Mutating a nanobody against a VVA0879 family protein

We begin with a 126-residue nanobody set against a VVA0879 family protein from Ruthenibacterium lactatiformans, possibly just one domain of it. Every structure and outcome here is a computed prediction, and none has been measured.

Target sequence: MKYKKIQTEQQWLNEGIAKYGAWIPNWRFKCPCCGRINTAEEFDKVGLDVEDASQFCIGNFKKKTGCNYATMRTISRHNEGCRLIRFDDGRRLAVFDFSD

Starting nanobody: QVQLVESGGGLVQAGDSLRLSCAASGRINLIFVTAWFRQAPGKEREFVAAIKRYSDRTYYADSVRGRFTISKDNAKNTVNLRMNSLKSEDTAIYYCAAGSFGTRVYDVDPSEYPYWGQGTQVTVSS

This is the structural model for those sequences.
Amino acid sequence: MKYKKIQTEQQWLNEGIAKYGAWIPNWRFKCPCCGRINTAEEFDKVGLDVEDASQFCIGNFKKKTGCNYATMRTISRHNEGCRLIRFDDGRRLAVFDFSD
Amino acid sequence: QVQLVESGGGLVQAGDSLRLSCAASGRINLIFVTAWFRQAPGKEREFVAAIKRYSDRTYYADSVRGRFTISKDNAKNTVNLRMNSLKSEDTAIYYCAAGSFGTRVYDVDPSEYPYWGQGTQVTVSS
Repeated sequence: MKYKKIQTEQQWLNEGIAKYGAWIPNWRFKCPCCGRINTAEEFDKVGLDVEDASQFCIGNFKKKTGCNYATMRTISRHNEGCRLIRFDDGRRLAVFDFSD
Repeated sequence: QVQLVESGGGLVQAGDSLRLSCAASGRINLIFVTAWFRQAPGKEREFVAAIKRYSDRTYYADSVRGRFTISKDNAKNTVNLRMNSLKSEDTAIYYCAAGSFGTRVYDVDPSEYPYWGQGTQVTVSS
């Protein structure tokens, strides 16, 4: 599978902090399927974790908004619009790209 | 790397209250969740409570719900556990643990947490 970018967790956090600051709820993620920009803050407002904004389009949880794409659940034909995060323990997680 | 230091443990009587504190330092942006676990003599480490760093969501073990309150001060990088109505079965070493971006806070499994403090003893006498 080909990803847009492969990063360690620290590299990914550093890039996001440089782009949006250290307050993760301000971060913006682009769904590779429908192109919607999902913010971590809007996930918090629907009772979900801010980290879910990087893995699920908001349409999984909210009608008539976004789509039902998810990186770890949906068949991954959109991986070229996603990043792969490598953790120190060898785990890997596909996440949405940051917004333009 | 993240360093966690617990404080506030001690010897108290049943019915008393205690407040534990967990101070975080180092690469604190790696912290997405902070949890308290406890380990009584001869028992496995068990989940007590957790709080998300970037939201107000909290989680409690059934055995402490209604008696313990977890709270945070992100400006000071501290997480507190207020323990009310303490019982002898609350006697344990209490550990602060921190989870990163990939930690699943809904999982009470201690192996999901990469960062741990050294623990603080709480002893509740009858």

Residues are numbered sequentially along each chain, with no antibody numbering scheme. All three binder loops reach the target. In CDR1, R27, N29, L30 and F32 lie along the target helix bearing E9, Q10, L13 and I17. In CDR2, Y54 rests against target W23, I24, P25 and V50, while K52 and R57 form salt bridges with the acidic patch of target D44, D49 and E51. From CDR3, F101 settles among target W12, E51, F87, L93 and V95.

Each design mutates the best one so far, the incumbent, and is compared with it.

Design 1. We first try R53→E/S55→Y in CDR2, where R53 only brushes target W23 and S55 grazes target D44. The pair is predicted to be harmless but brings no gain, so the start remains the incumbent. E53 finds no lasting partner, whereas Y55 meets target W23 and P25 and hydrogen-bonds to E51 and the V50 backbone. Contacts lost by binder N29, L30 and K52 may offset these additions.

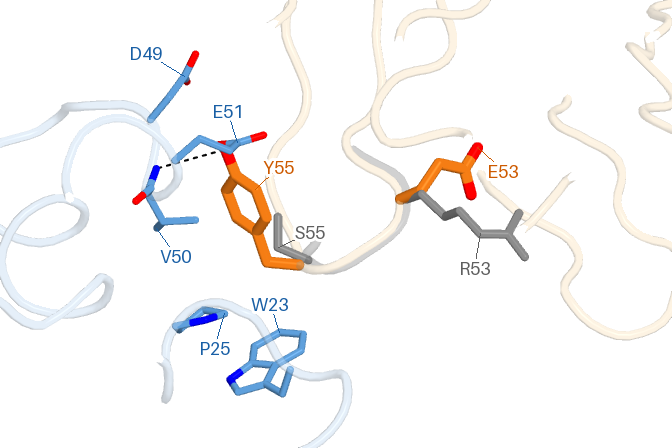
R53→E/S55→Y near target W23, P25, V50 and E51, with the old binder laid onto the new pose, old side chains gray, new ones orange and target residues blue. The close-ups each come from a single predicted structure, whose polar contacts are dashed; the text follows the consensus of the predictions, so the two can differ.

Design 2. R57→V replaces an arginine that bridges to target D44 and D49, lies against G47 and L48, and hydrogen-bonds to the L48 backbone. The mutation is predicted to weaken binding and is dropped. Valine hardly reaches target D49, and presumably has neither the length nor the charge this acidic patch calls for.

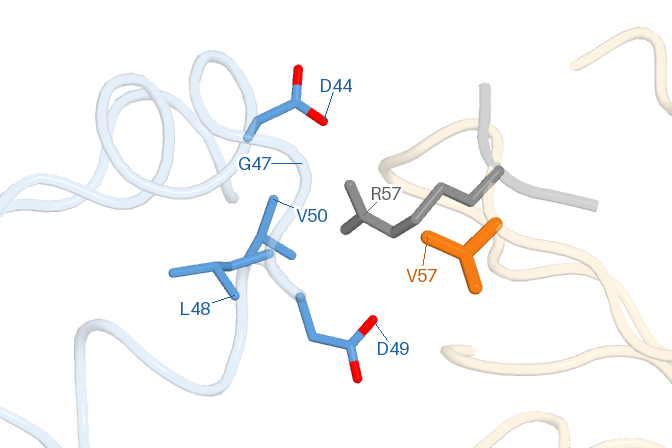
R57→V beside target D44, G47, L48 and D49.

Design 3. Next is L30→R, at a CDR1 leucine touching target E9 and L13. This design outperforms in silico and becomes the incumbent. R30 still lies against target E9, and adds a hydrogen bond to Q10 and a salt bridge to D88. Arginine probably suits the site because its long stem can pack while its charged tip reaches polar partners.

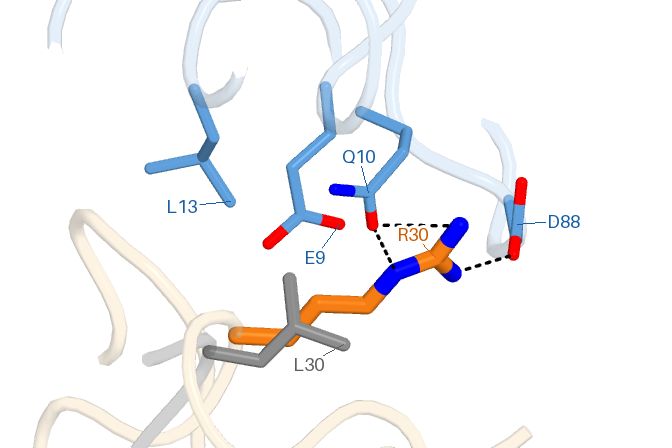
L30→R among target E9, Q10, L13 and D88.

Design 4. Consider K52→T/S55→K. K52 pairs with target D49 and E51, and S55 now hydrogen-bonds to D49. The result is a large predicted loss, and we discard it. No reliable pose emerges, so there are no new contacts to read. Removing the K52 salt bridges is a plausible cause, but the two mutations cannot be separated.

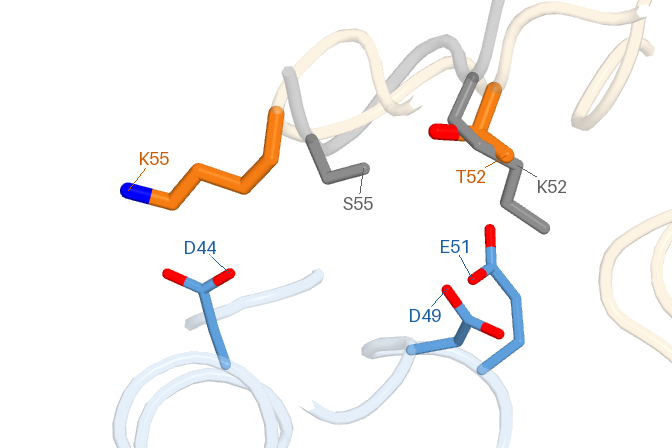
K52→T/S55→K with target D44, D49 and E51.

Design 5. T103→L alters a CDR3 threonine that only skims target R91. The calculation shows no real preference, and the incumbent stands. Leucine skims the same residue, so its extra bulk seems to find little to do.

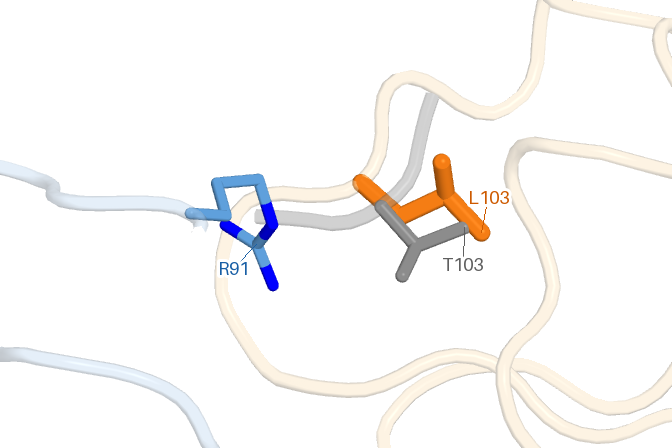
T103→L next to target R91.

Design 6. In R30→L/S100→F, the arginine engages target E9, Q10 and D88, while the serine touches target F87 and hydrogen-bonds to R91. The combination is disfavored by the calculation and set aside. L30 keeps only target E9, and F100 leans on E9 and F87. Both swaps trade polar bonds for nonpolar contact. Design 3 suggests that losing R30 is costly, which leaves the effect of F100 uncertain.

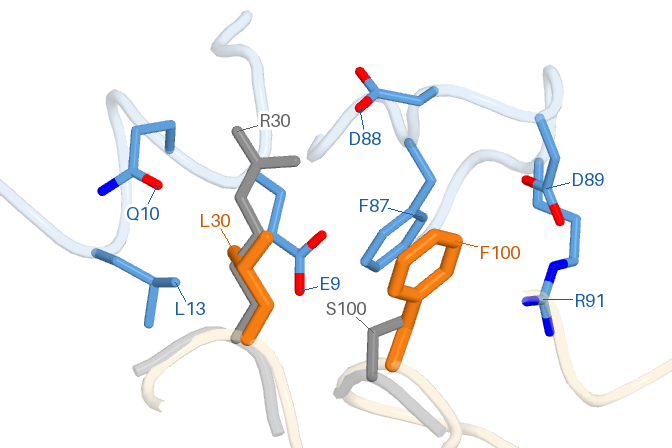
R30→L/S100→F amid target E9, Q10, F87, D88 and R91.

Design 7. Now take R30→N/T103→V, changing the same well-connected arginine and the threonine at the edge of target R91. Together they give a predicted gain, and both enter the incumbent. N30 keeps a hydrogen bond to target Q10 and touches L13, but gives up the D88 salt bridge. V103 just grazes target E51, and binder R104 gains a salt bridge to target D52. That bridge may help, though neither mutation can claim the credit alone.

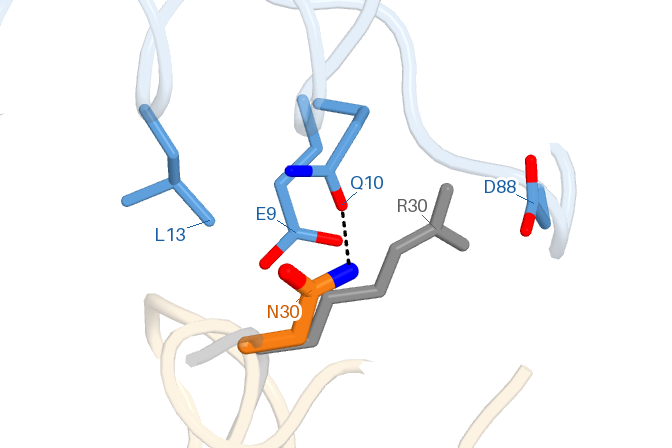
R30→N with target E9, Q10, L13 and D88.

Design 8. S55→D/R57→Y changes a serine lightly touching target D44 and D49, and the arginine that bridges to both. This is predicted to be very harmful, so the incumbent stays. Y57 still covers target G47, L48 and D49 but forms no salt bridges. D55 hydrogen-bonds to the target's V50 backbone, yet sits close to the like charge of D49. Lost attraction and added repulsion probably compound.

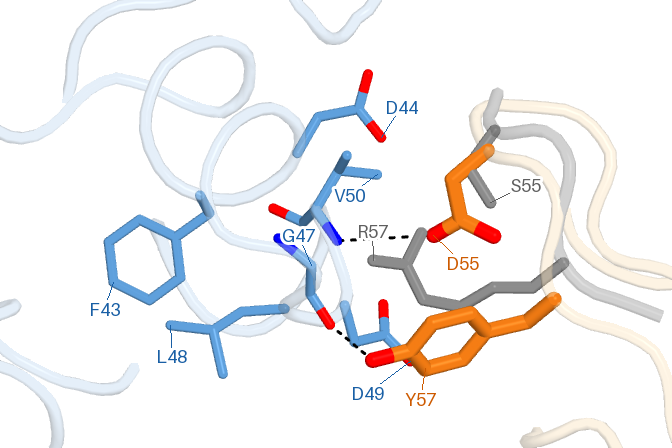
S55→D/R57→Y near target D44, G47, L48, D49 and V50.

Design 9. With Y106→D we turn to a CDR3 tyrosine that hydrogen-bonded to target D49 at the start but now has no stable partner. Predicted binding is essentially unchanged, and we keep the tyrosine. Aspartate also stays clear of the target. The bridge from binder R104 to target D52 disappears at no evident cost, which cautions against crediting it for design 7.

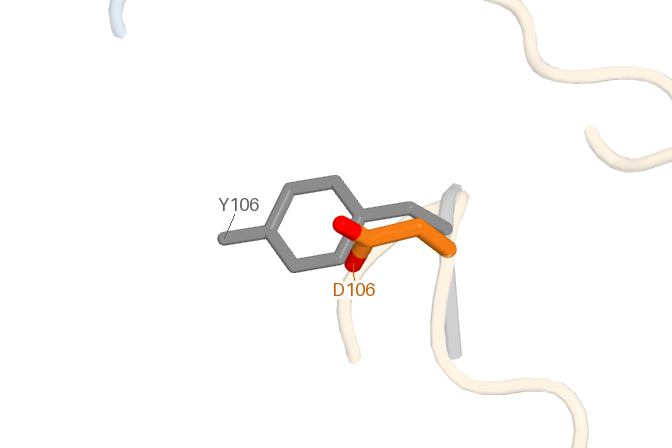
Y106→D, with no target residue close enough to be drawn.

Design 10. F101→L/V103→I involves a ring surrounded by target W12, V50, E51, F87, L93 and V95, and a valine in slight contact with E51. The design underperforms in silico and is not kept. L101 retains most of those neighbors but loses target V50 and V95, while I103 remains peripheral. Leucine likely fills this largely hydrophobic pocket less well, although its effect is not isolated.

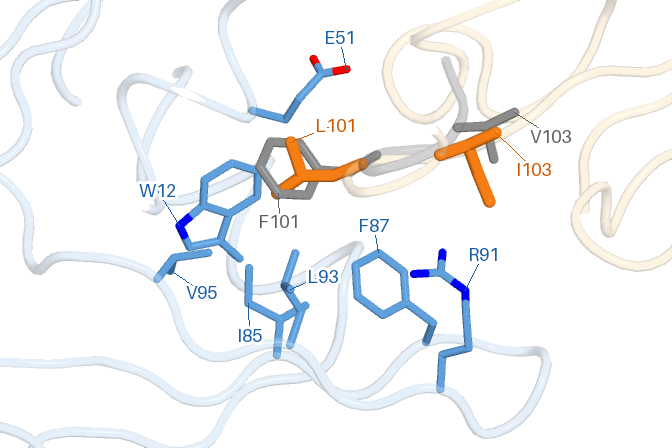
F101→L/V103→I with target W12, E51, F87, R91, L93 and V95.

Design 11. Y54→N swaps out the CDR2 ring lying across target W23, I24 and P25. The calculation disfavors it, and Y54 stays. Asparagine reaches only target I24, suggesting that this nonpolar surface needs a broader side chain to cover it.

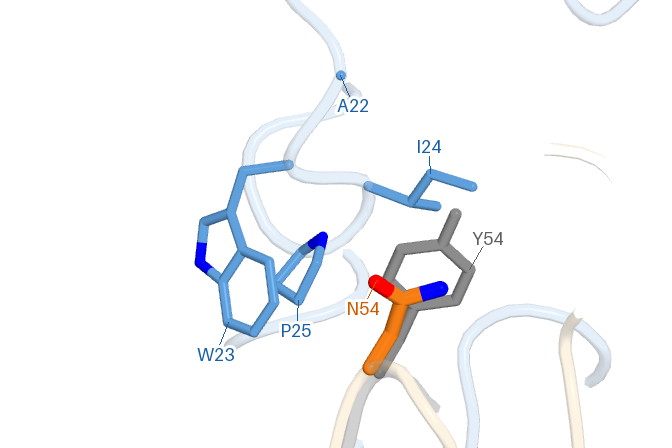
Y54→N against target W23, I24 and P25.

Design 12. In N29→Y/E112→K, the asparagine touches target I17, and the glutamate has no persistent contact. The pair is predicted to strengthen binding, giving a new incumbent. Y29 spans target I17 and A22, while K112 stays out of contact. The ring's wider coverage is the visible explanation, but reversing a charge could also help at a distance, given the acidic site.

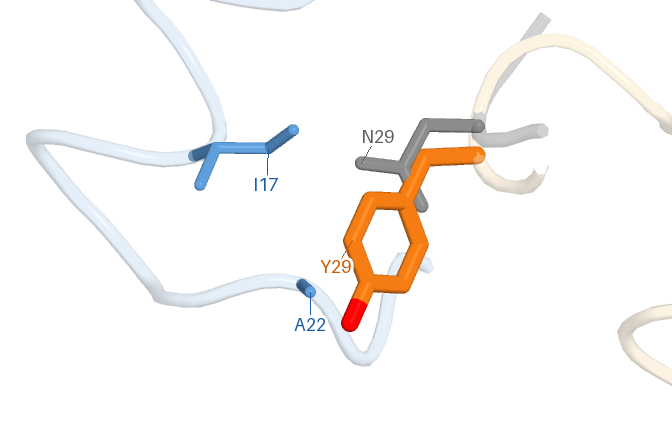
N29→Y beside target I17 and A22.

Design 13. Next comes F32→Y/G102→E. F32 nestles against target L13, I24 and V50, and the G102 backbone hydrogen-bonds to target E51. A large predicted loss follows, and both are rejected. The model settles on no trustworthy pose. A hydroxyl may fit poorly among nonpolar residues, or glutamate may crowd and repel target E51; we cannot tell which.

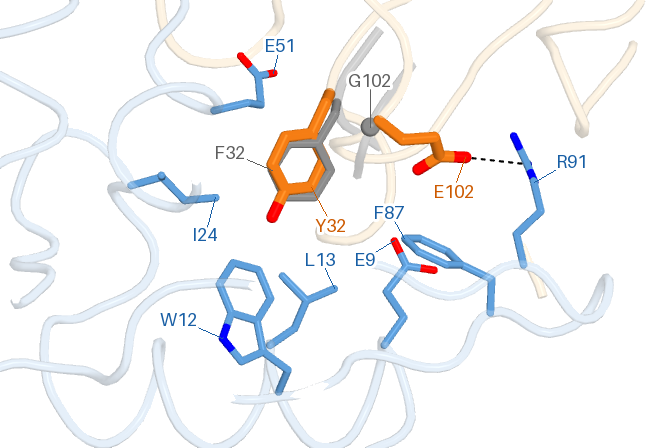
F32→Y/G102→E with target L13, I24, E51 and R91.

Design 14. N30→R revisits position 30, where asparagine hydrogen-bonds to target Q10 and touches L13. The mutation is predicted to be helpful and is carried forward. R30 preserves both contacts and adds salt bridges to target E9 and D88, the likely source of the gain. Its neighbor Y29 now engages target Q10 and L13. In hindsight, design 7 may owe its gain to V103, though the background differs and valine's slight contact does not explain it.

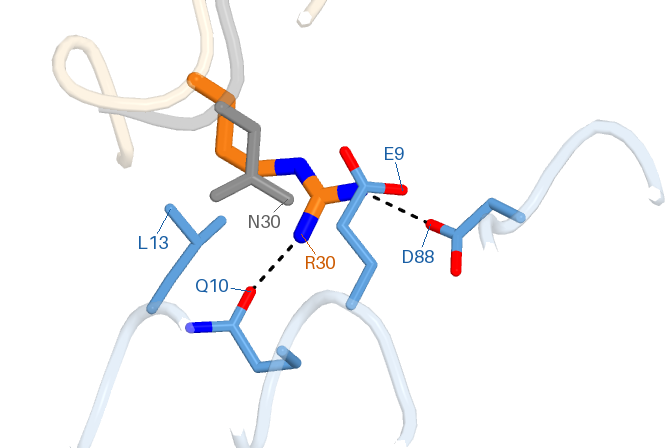
N30→R among target E9, Q10, L13 and D88.

Design 15. R30→F puts a ring in place of the arginine that ties together target E9, Q10, L13 and D88. Binding is predicted to weaken, so R30 remains. F30 touches target E9, Q10 and L13, but cannot make the salt bridges or the hydrogen bond. Packing alone appears to be a poor substitute.

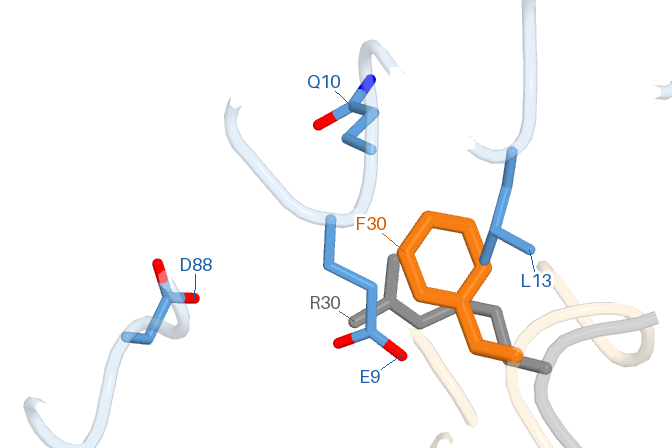
R30→F with target E9, Q10, L13 and D88.

Design 16. R27→H changes a CDR1 arginine that by now only brushes target Q10. It is predicted to be harmless, with no advantage that would displace the incumbent. Histidine makes the same faint contact, consistent with a position on the rim of the interface.

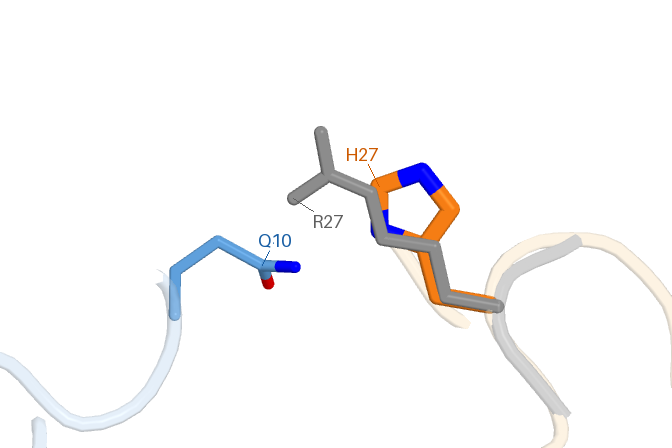
R27→H near target Q10.

Design 17. Take Y29→N/R57→S. The tyrosine hydrogen-bonds to target Q10 and covers L13 and I17; the arginine holds target D44, L48 and D49. This design underperforms badly in silico and is discarded. N29 retains only target I17, and S57 scarcely reaches D49. Design 2 already points to a cost for losing R57, and shrinking position 29 may add to it.

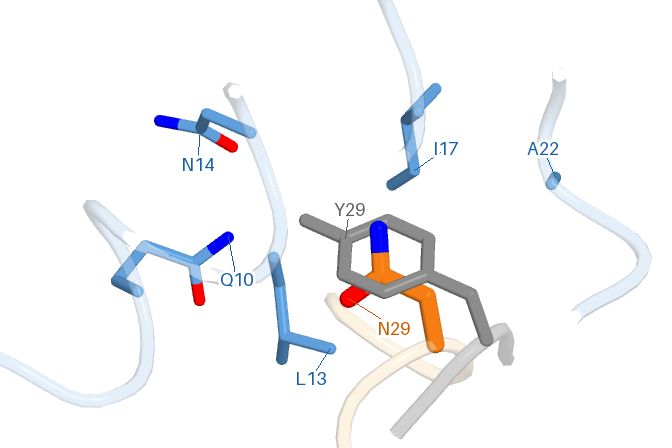
Y29→N beside target Q10, L13, I17 and A22.

Design 18. S100→R lengthens a serine that now makes only glancing contact with target E9, E51 and R91. The outcome is a predicted loss, and serine stays. R100 does bridge to target E9, D88 and D89, but it approaches the positive R91, and binder R30 loses its own bridge to D88. The two binder arginines seem to compete for the same partners.

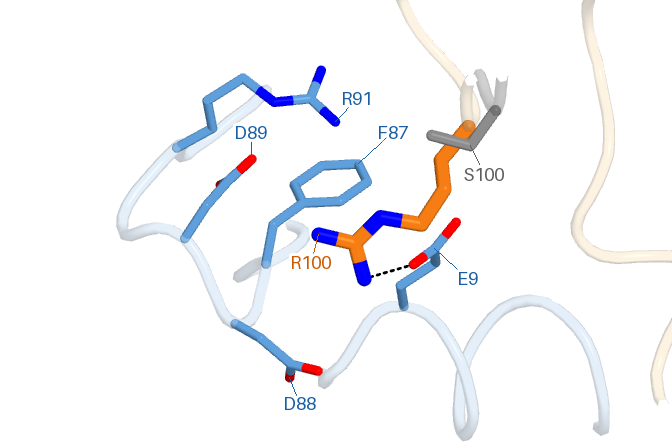
S100→R among target E9, D88, D89 and R91.

Design 19. R30→P replaces the arginine linked to target E9, Q10, L13 and D88 with proline. The calculation strongly disfavors this, leaving the incumbent in place. P30 touches only target L13, and binder Y29 lets go of target Q10 and L13. Beyond removing the charge, proline's constrained backbone may reshape the loop, which would explain why it fares worse than phenylalanine.

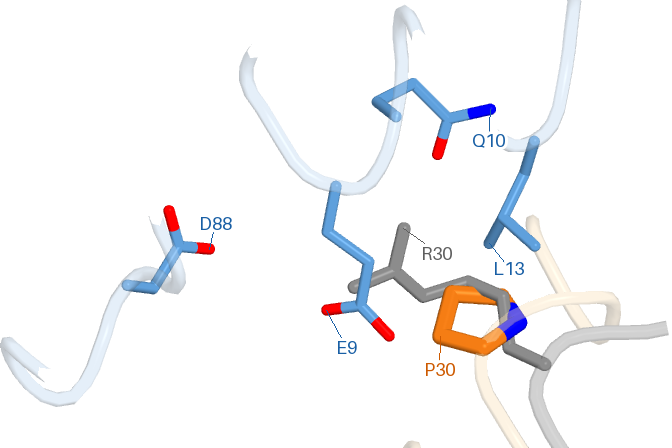
R30→P with target E9, Q10, L13 and D88.

The best design overall is design 14, which differs from the start by N29→Y/L30→R/T103→V/E112→K. It is predicted to bind far better than the start, and its interface is modelled with confidence.

Final nanobody: QVQLVESGGGLVQAGDSLRLSCAASGRIYRIFVTAWFRQAPGKEREFVAAIKRYSDRTYYADSVRGRFTISKDNAKNTVNLRMNSLKSEDTAIYYCAAGSFGVRVYDVDPSKYPYWGQGTQVTVSS

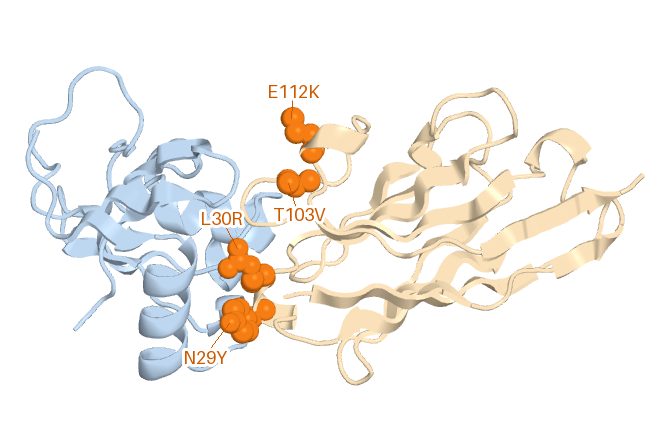
The whole final complex, with the target pale blue, the binder pale orange and side chains that differ from the start as orange spheres.

So what does this target want? The predictions favor long, positive side chains facing its acidic residues. The clearest cases are binder R30, reaching target E9, Q10 and D88, and binder R57, reaching target D44 and D49. Binder K52 and R104 add salt bridges to target E51, D49 and D52, though neither was mutated alone.

The predictions also favor aromatic rings on the nonpolar patches: binder Y54 over target W23, I24 and P25, and, on evidence from paired mutations, binder F101 beside target W12, F87 and L93 and binder Y29 along target L13 and I17. Binder F32 and G102 are best left as they are, since changing them together gives no dependable pose. Positions 27 and 106 tolerate the substitutions tried, and the contacts give little guidance at 103 and 112.

The calculations argue against uncharged replacements for R30 or R57, especially proline at 30, and against shrinking Y54. They also counsel caution with an acid beside target D49 or a bulky residue at binder position 100. Positive charge is favored where it finds a free partner, and an added salt bridge can come with a predicted loss when it displaces an existing one.